# Tuning a nanobody against a DUF2187 domain-containing protein

The target is a DUF2187 domain-containing protein from Lactobacillaceae, or possibly one domain of it: MAELHVGDVVTAKKFGPFEHDFGGELEKVYENSALVLIDDYNDGDSMTVSEMNRRAVVKNDDITVIKAAPVPEPDPEEETDEDDDKK

The starting binder is a nanobody (VHH) of 121 residues: EVKLVESGGGLVQPGGSLRLSCAASGRISNISYMGWYRQTPGKQRDLVAGILGAGRTVYGDSVKGRFTISRDNTKNTVYLQMNSLKPEDTAVYYCAALLYDESRGEEGEYWGQGTQVTVSS

Computed backbone of the complex, before any changes:
Amino acid sequence: MAELHVGDVVTAKKFGPFEHDFGGELEKVYENSALVLIDDYNDGDSMTVSEMNRRAVVKNDDITVIKAAPVPEPDPEEETDEDDDKK
Amino acid sequence: EVKLVESGGGLVQPGGSLRLSCAASGRISNISYMGWYRQTPGKQRDLVAGILGAGRTVYGDSVKGRFTISRDNTKNTVYLQMNSLKPEDTAVYYCAALLYDESRGEEGEYWGQGTQVTVSS
Repeated sequence: MAELHVGDVVTAKKFGPFEHDFGGELEKVYENSALVLIDDYNDGDSMTVSEMNRRAVVKNDDITVIKAAPVPEPDPEEETDEDDDKK
Repeated sequence: EVKLVESGGGLVQPGGSLRLSCAASGRISNISYMGWYRQTPGKQRDLVAGILGAGRTVYGDSVKGRFTISRDNTKNTVYLQMNSLKPEDTAVYYCAALLYDESRGEEGEYWGQGTQVTVSS
């Protein structure tokens, strides 16, 4: 499995109280799991998404990256993208 | 380390009842979800019942009205009361939890080893 990064757009295999697979953006990455900030879900899971504050922890093997996190545009100054979320 | 320990499975006649228990042990700071799943050979694990950290319960369609999930927050334990059991309820039942494991410093998905429930005359 490719390494996961914060900001990756993903789909996640359903687990826990979810009845359907869901999608979103990785908010945190742990060694064995990642926290998905959910933005794409089946209407049947709407109460679950609300109760979990739009977040679900998902193990790495159940995550599929749809779009890798944006690479910050090069800056000739040595400023980093850590202080400002560009996308 | 965090462990989920299941108990209460067994053999029961149709129409009978069983109560499953699942206790989470270890250095746990937050449990956002605990639930029960079941699996028959050749099939995926299906949701049976779950309870979210705020107390809302969810049930699979085939068990609504017959099964009840409950929780004892003082023991990090959930129970599954299974009534009016049918042969189609025969499966391995797994406990699962979403929690923060303080000893590993991460949120994770944890599973028990499973307990067999067999409904047969």

The site has three neighboring parts. A target loop made of Phe15, Gly16 and Pro17 meets the nanobody's framework and all three of its binding loops, or CDRs. The target's helical residues Met47, Thr48, Glu51 and Met52 face CDR2. Target Tyr30 through Ser33, along with the strand residues Val57 and Lys59, face CDR3.

Every structure here is a model, and every binding outcome is computed rather than measured. Numbering runs sequentially along each chain and follows no antibody scheme. Substitutions are always in the binder, and each variant is built on and compared with the best design so far.

## S32L + E109N

Binder Ser32 only grazes target Met52. Binder Glu109 lies against target Phe15 and forms a salt bridge with Lys59, but sits near the like-charged Asp62. Is S32L + E109N expected to improve binding, or is it a liability?

Prediction: It's a liability, and the starting design stays. The model cannot place this variant reliably, so there are no new contacts to show which substitution is responsible.

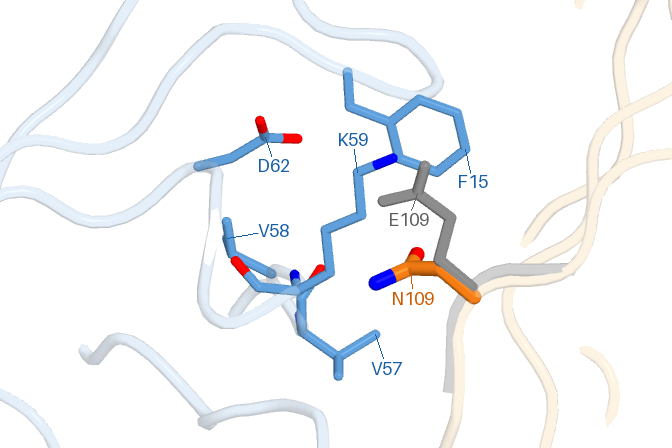
E109N is overlaid on the earlier pose, with the old side chain gray, the new one orange, and target residues including Phe15, Lys59 and Asp62 blue. Throughout, dashed lines are the polar contacts of just the one model drawn; the text follows the consensus of the predictions, so the two can differ.

## L98M + E107Y

In CDR3, Leu98 touches target Phe15, while Glu107 rests on target Tyr30 and Val57 and hydrogen-bonds through its backbone to target Ser33. Is L98M + E107Y worth synthesizing if the goal is tighter binding?

Prediction: No, it probably binds worse. No dependable pose emerges. A rigid tyrosine ring may fit poorly where the flexible glutamate lay.

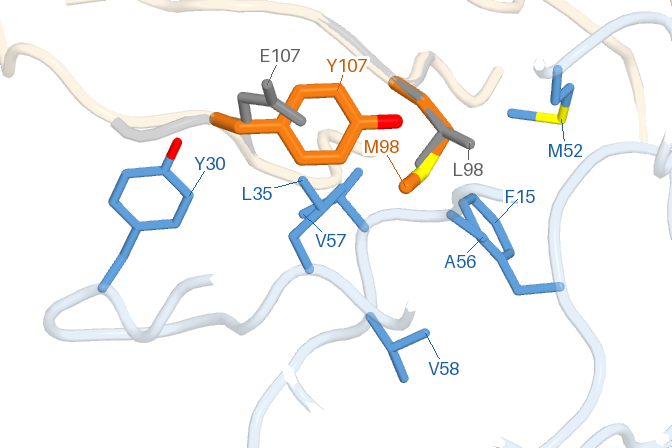
L98M and E107Y are overlaid on the earlier pose near target Phe15, Tyr30 and Val57.

## V58F + L98M

Binder Val58, in CDR2, leans on target Pro17, and binder Leu98 on target Phe15. In which direction does V58F + L98M push predicted binding?

Prediction: Downward. The binder's placement becomes uncertain. Phenylalanine might be too bulky beside target Pro17, though no contacts confirm that.

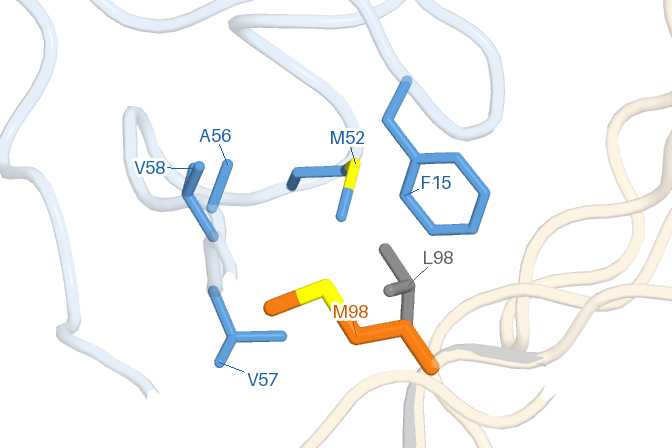
L98M is shown in the earlier pose with target Phe15, Met52, Ala56 and Val57.

## E107Y + E109N

Both of these CDR3 glutamates touch the target, Glu107 at Tyr30, Ser33 and Val57, and Glu109 at Phe15 and Lys59. Does E107Y + E109N help modelled binding, or hurt it?

Prediction: It hurts. The model finds no convincing complex. Two contact residues change and two negative charges disappear together, so the cause is unresolved.

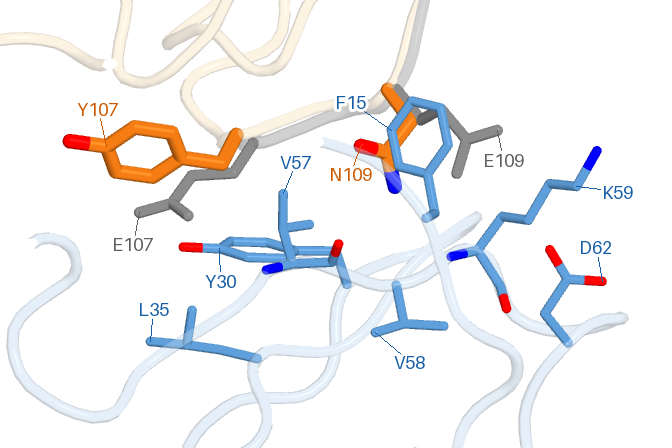
E107Y and E109N are superimposed on the earlier pose beside target Phe15, Tyr30 and Lys59.

## V58L + E106K

Binder Val58 contacts target Pro17. In CDR3, Glu106 lies on target Tyr30 and hydrogen-bonds to target Asn32 and the Glu31 backbone. Is V58L + E106K worth making for tighter binding?

Prediction: No, weaker binding is expected. No reliable pose is available, but the charge reversal is a plausible cause, since lysine's side chain cannot accept hydrogen bonds as glutamate's does.

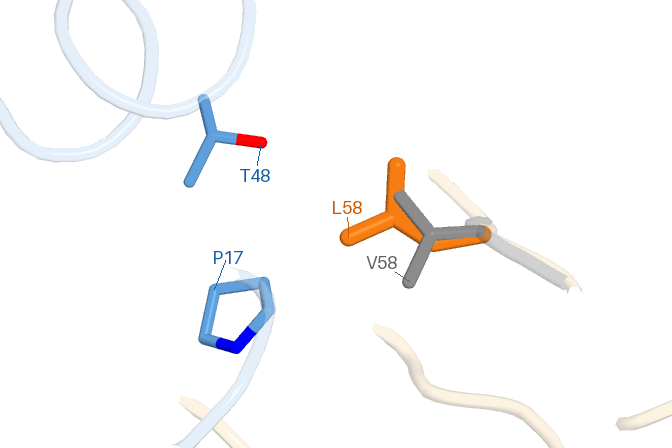
V58L is overlaid on the earlier pose near target Pro17 and Thr48.

## Y100F + E109N

In CDR3, Tyr100 has no lasting contact with the target, whereas Glu109 engages target Phe15 and Lys59. Which way does Y100F + E109N move computed binding?

Prediction: Downward. The variant gives up a hydroxyl and a charge, and its pose is too uncertain to explain the decline.

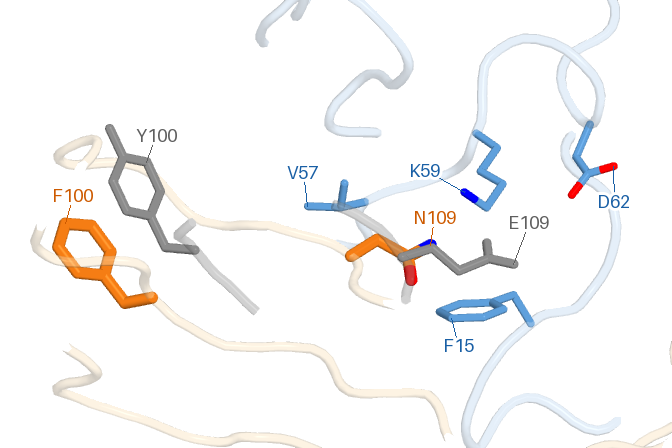
Y100F and E109N appear with target Phe15, Val57, Lys59 and Asp62.

## Y33D + E107K

Tyr33, in CDR1, covers target Gly16 and Pro17 and hydrogen-bonds to the Gly16 backbone. Binder Glu107 lies across target Tyr30 and Val57. Is Y33D + E107K a predicted gain for binding, or a liability?

Prediction: A liability. The model settles on no clear arrangement. Losing the ring against the target's proline could be costly, as could reversing a charge in CDR3.

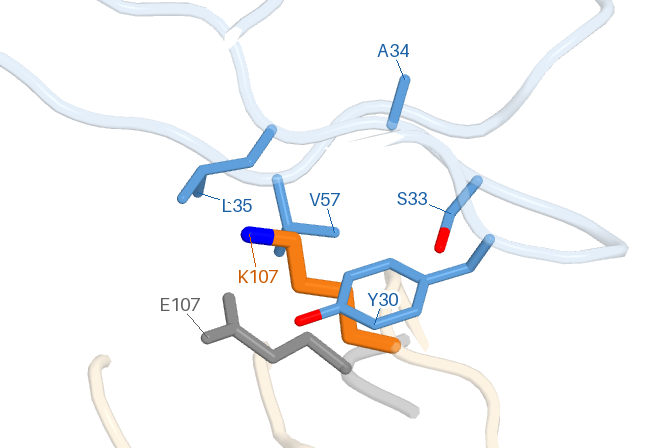
E107K is shown in the earlier pose beside target Tyr30, Ser33, Leu35 and Val57.

## R104G + E106D

In CDR3, Arg104 brushes target Glu31 and Asn32, the residues to which binder Glu106 hydrogen-bonds. If the goal is tighter binding, does R104G + E106D merit synthesis?

Prediction: No, it probably binds less well. Without a trustworthy pose the reasons are tentative: aspartate may be too short to keep those bonds, and glycine may loosen the loop.

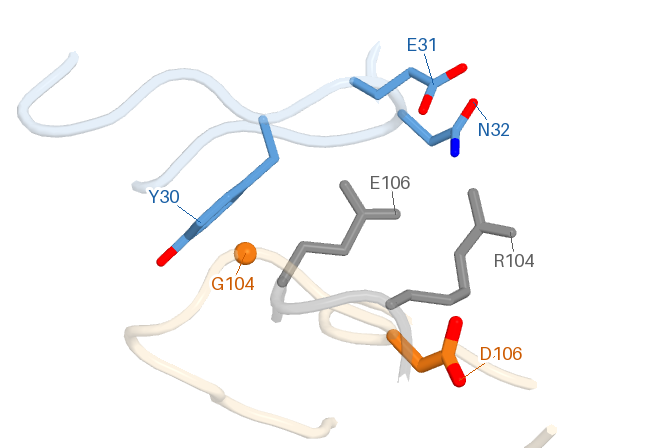
R104G and E106D are overlaid on the earlier pose near target Tyr30, Glu31 and Asn32.

## L98M + G105D

Binder Leu98 contacts only target Phe15, and Gly105, also in CDR3, skims target Tyr30. In which direction does L98M + G105D push predicted binding?

Prediction: Nowhere; it stays about level, and the starting design remains the best so far.

The longer, more flexible Met98 keeps target Phe15 and also reaches target Met52, Ala56 and Val57. Binder Asp105 still only skims Tyr30. Meanwhile, binder Glu109 loses its salt bridge to target Lys59, which may cancel the benefit of the added packing.

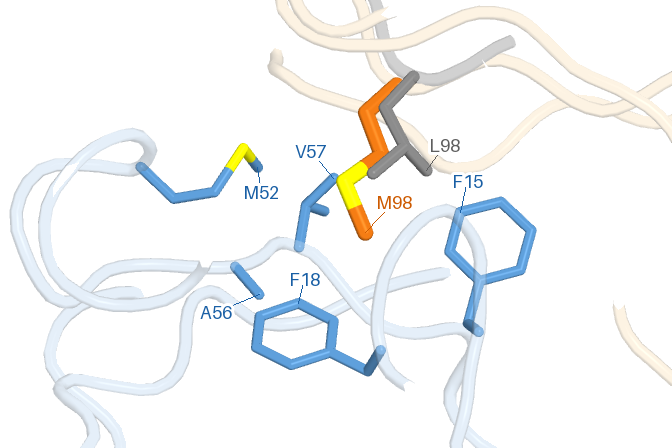
L98M appears among target Phe15, Phe18, Met52, Ala56 and Val57.

## R56W + L98T

Arg56, in CDR2, lies along target Met47 and Glu51 and hydrogen-bonds to Thr48. Binder Leu98 meets target Phe15. Should R56W + L98T be expected to strengthen binding, or weaken it?

Prediction: It weakens binding, and no credible pose results. Tryptophan removes a positive charge beside target Glu51, while threonine offers Phe15 less hydrophobic surface. Either could account for the loss.

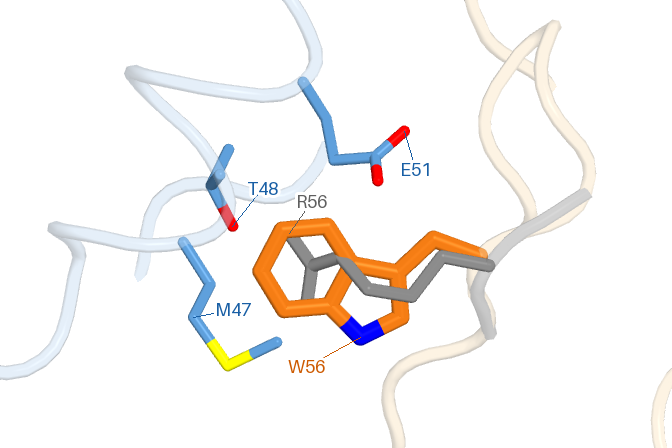
R56W is superimposed on the earlier pose by target Met47, Thr48 and Glu51.

## L98M + E109N

Binder Leu98 and Glu109 both touch target Phe15, and Glu109 pairs with target Lys59 close to the acidic Asp62. Is L98M + E109N worth synthesizing for tighter binding?

Prediction: Yes, likely worth it. The computed gain is large, and both substitutions carry forward in the new best design so far.

Met98 spans target Phe15, Met52, Ala56 and Val57. Asn109 stays against target Phe15 and Lys59, trading the salt bridge for a hydrogen bond to the Val57 backbone and removing the like charge near Asp62. Binder Glu107 also gains a hydrogen bond to target Tyr30 and contact with Leu35.

Neither substitution brought a gain with other partners. The two may therefore cooperate in seating CDR3 against the target strand, although neither is tested alone.

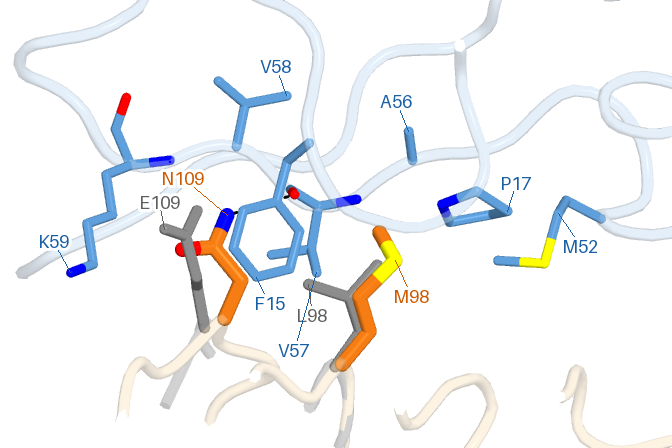
L98M and E109N appear with target Phe15, Met52, Ala56, Val57 and Lys59.

## M98Q + E107W

Binder Met98 now covers the hydrophobic patch around target Phe15 and Met52. Binder Glu107 hydrogen-bonds to target Tyr30 and touches Leu35 and Val57. Which way does M98Q + E107W push modelled binding?

Prediction: Steeply downward.

Gln98 touches target Val57 and hydrogen-bonds to its backbone, but loses Phe15, Met52 and Ala56. Trp107 keeps target Tyr30, Ser33 and Val57 as partners, yet drops the Tyr30 hydrogen bond and the Leu35 contact. Binder Tyr33 and Tyr37 gain contacts at target Lys14 through Gly16, apparently too little to compensate. A polar amide probably suits the patch less well than methionine does.

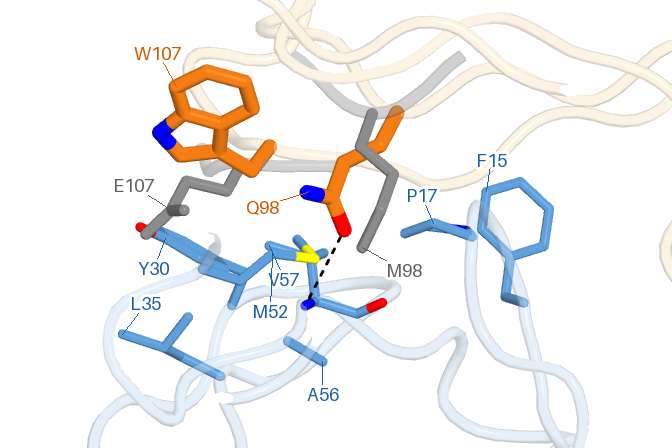
M98Q and E107W appear with target Phe15, Tyr30, Leu35, Met52 and Val57.

## G105F + G108M

Two CDR3 glycines make only glancing contact, Gly105 with target Tyr30 and Gly108 with target Ser33 and Val57. Does G105F + G108M improve predicted binding, or is it a liability?

Prediction: It's a severe liability, with no reliable placement on the target. Glycine allows tight turns and close approaches, so large side chains may distort or crowd this loop.

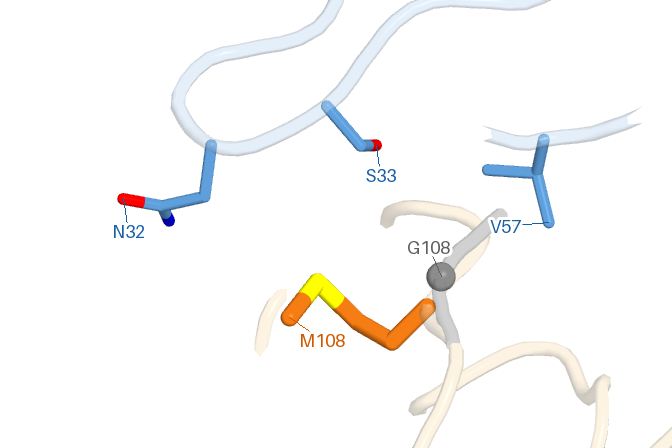
G108M appears beside target Asn32, Ser33 and Val57.

## R104N + N109F

Binder Arg104 lightly touches target Glu31 and Asn32. Binder Asn109 rests on target Phe15 and Lys59 and bonds to the Val57 backbone. Is R104N + N109F worth making in pursuit of tighter binding?

Prediction: No, it probably binds far worse. The pose is unresolved. Phenylalanine's side chain cannot form hydrogen bonds as asparagine's can, though losing the arginine may also matter.

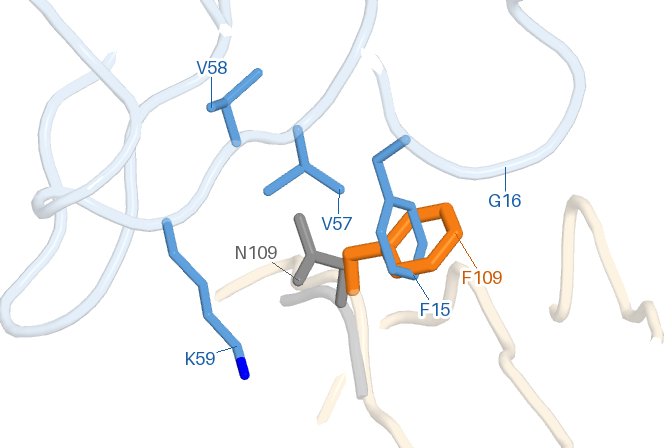
N109F is overlaid on the earlier pose near target Phe15, Val57 and Lys59.

## M98I + E106T

Binder Met98 sits on target Phe15, Met52, Ala56 and Val57, while binder Glu106 holds target Tyr30 through Asn32. Where does M98I + E106T send computed binding?

Prediction: Downward. The nanobody adopts a different pose, in which Ile98 touches target Thr64 and Thr106 has no steady partner. These shorter side chains, both branched near the backbone, may be unable to reach the former contacts.

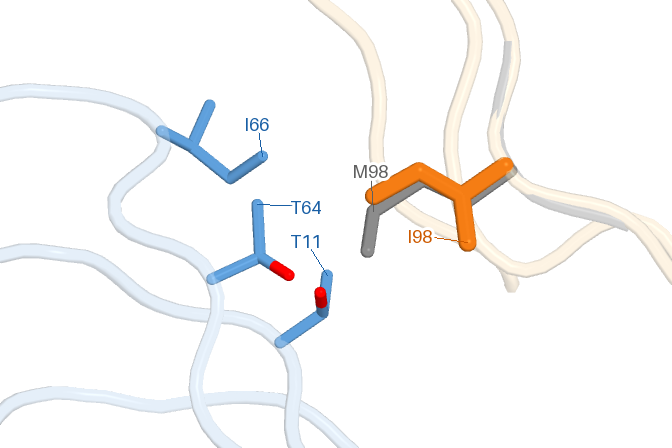
M98I appears near target Thr11, Thr64 and Ile66, with the old binder laid onto the new pose.

## A97V + Y110F

Ala97 and Tyr110, near opposite ends of CDR3, each make marginal contact with target Phe15. Is A97V + Y110F expected to help binding, or harm it?

Prediction: It harms binding greatly. No dependable complex is found, so contacts offer no explanation. Valine's extra bulk could disturb the base of the loop.

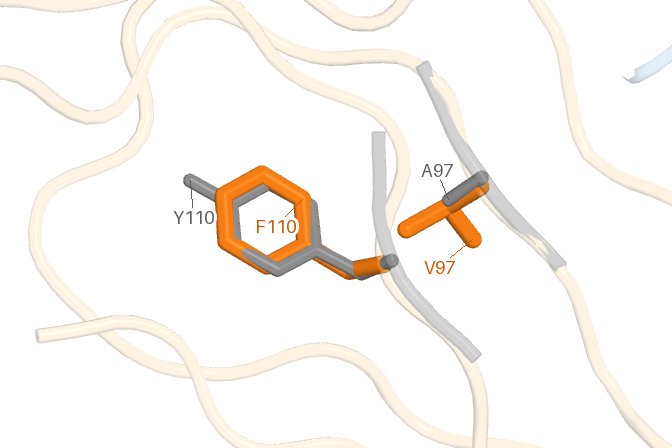
A97V and Y110F are overlaid on the earlier pose, with no target residue close enough to draw.

## E107Y + N109D

Binder Glu107 hydrogen-bonds to target Tyr30, and binder Asn109 to the backbone of target Val57. For tighter binding, is E107Y + N109D worth synthesizing?

Prediction: No, much weaker binding is expected, and the placement is uncertain. Aspartate lacks asparagine's hydrogen-bond donor and restores a negative charge, while tyrosine may disrupt the fit at target Tyr30.

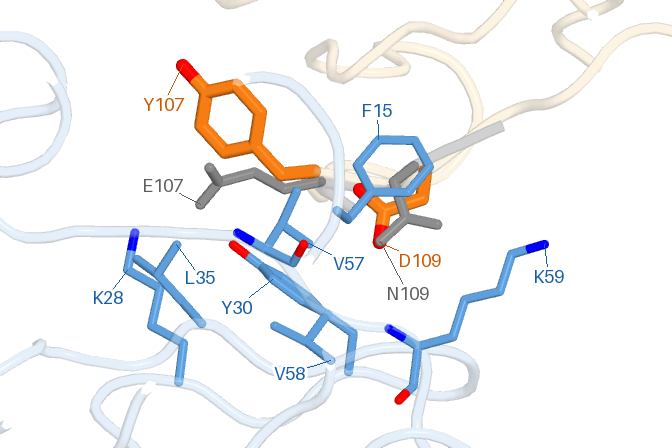
E107Y and N109D are shown in the earlier pose with target Phe15, Tyr30, Val57 and Lys59.

## V58L + Y110F

In the best design so far, binder Val58 no longer makes steady contact with the target, and binder Tyr110 just grazes target Phe15. In which direction does V58L + Y110F push predicted binding?

Prediction: Strongly upward, and both substitutions are kept.

Leu58 reaches target Pro17, while Phe110 still only grazes target Phe15. Binder Ser32 gains contact with target Met52, and binder Leu52 loses contact with target Glu51. Leucine's longer reach is a plausible source of the gain, but its share cannot be separated from that of Y110F.

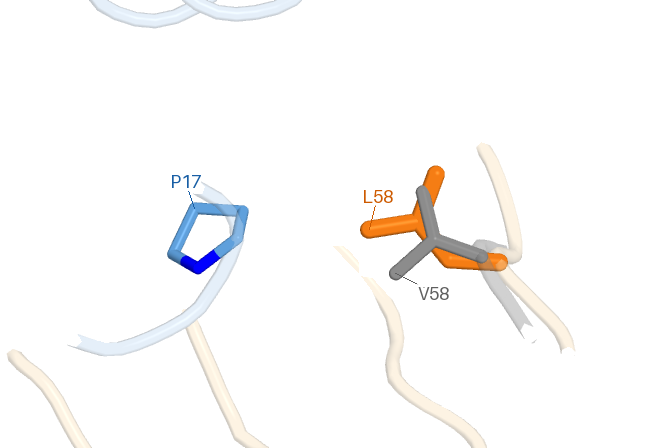
V58L appears beside target Pro17.

## What this target wants from a binder

The best design overall carries V58L + L98M + E109N + Y110F. Its interface is modelled with confidence, and it is predicted to bind far better than the starting nanobody.

Its sequence is: EVKLVESGGGLVQPGGSLRLSCAASGRISNISYMGWYRQTPGKQRDLVAGILGAGRTLYGDSVKGRFTISRDNTKNTVYLQMNSLKPEDTAVYYCAAMLYDESRGEEGNFWGQGTQVTVSS

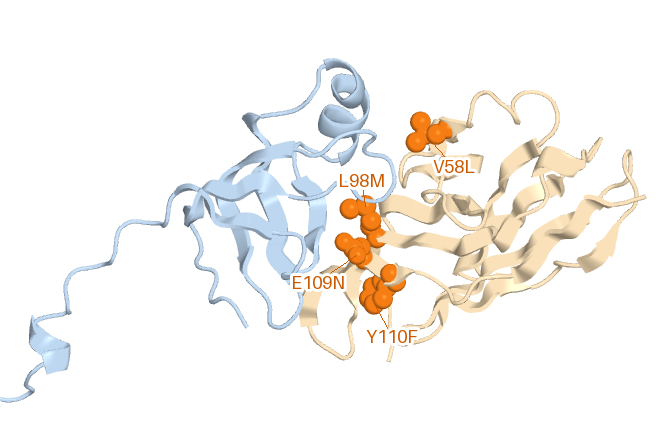
The whole final complex shows the target in pale blue and the binder in pale orange, with V58L, L98M, E109N and Y110F as orange spheres.

The predictions favor hydrophobic cover for the target's Phe15 to Pro17 loop. Binder Ala96, Met98 and Trp111 surround Phe15, with the flexible methionine extending to target Met52, Ala56 and Val57. Binder Tyr33, Leu52 and Leu58 meet target Pro17, and binder Tyr37 hydrogen-bonds to the target's Gly16 backbone.

Around that core, they favor polar side chains of suitable length. Binder Arg56 bonds to target Thr48 and forms a salt bridge with Glu51, while binder Glu106 and Glu107 hold target Tyr30 through Ser33. A neutral asparagine at binder position 109 bonds to the target's Val57 backbone, though it appears in improved designs only alongside Met98.

The predictions disfavor variants with aromatic or positive residues at binder position 107, shorter or positive ones at 106, polar or beta-branched ones at 98, phenylalanine or aspartate at 109, or bulk at both Gly105 and Gly108. Variants replacing binder Tyr33 or Arg56 also fare poorly. Because every substitution comes paired with another, these preferences are best read as evidence about combinations.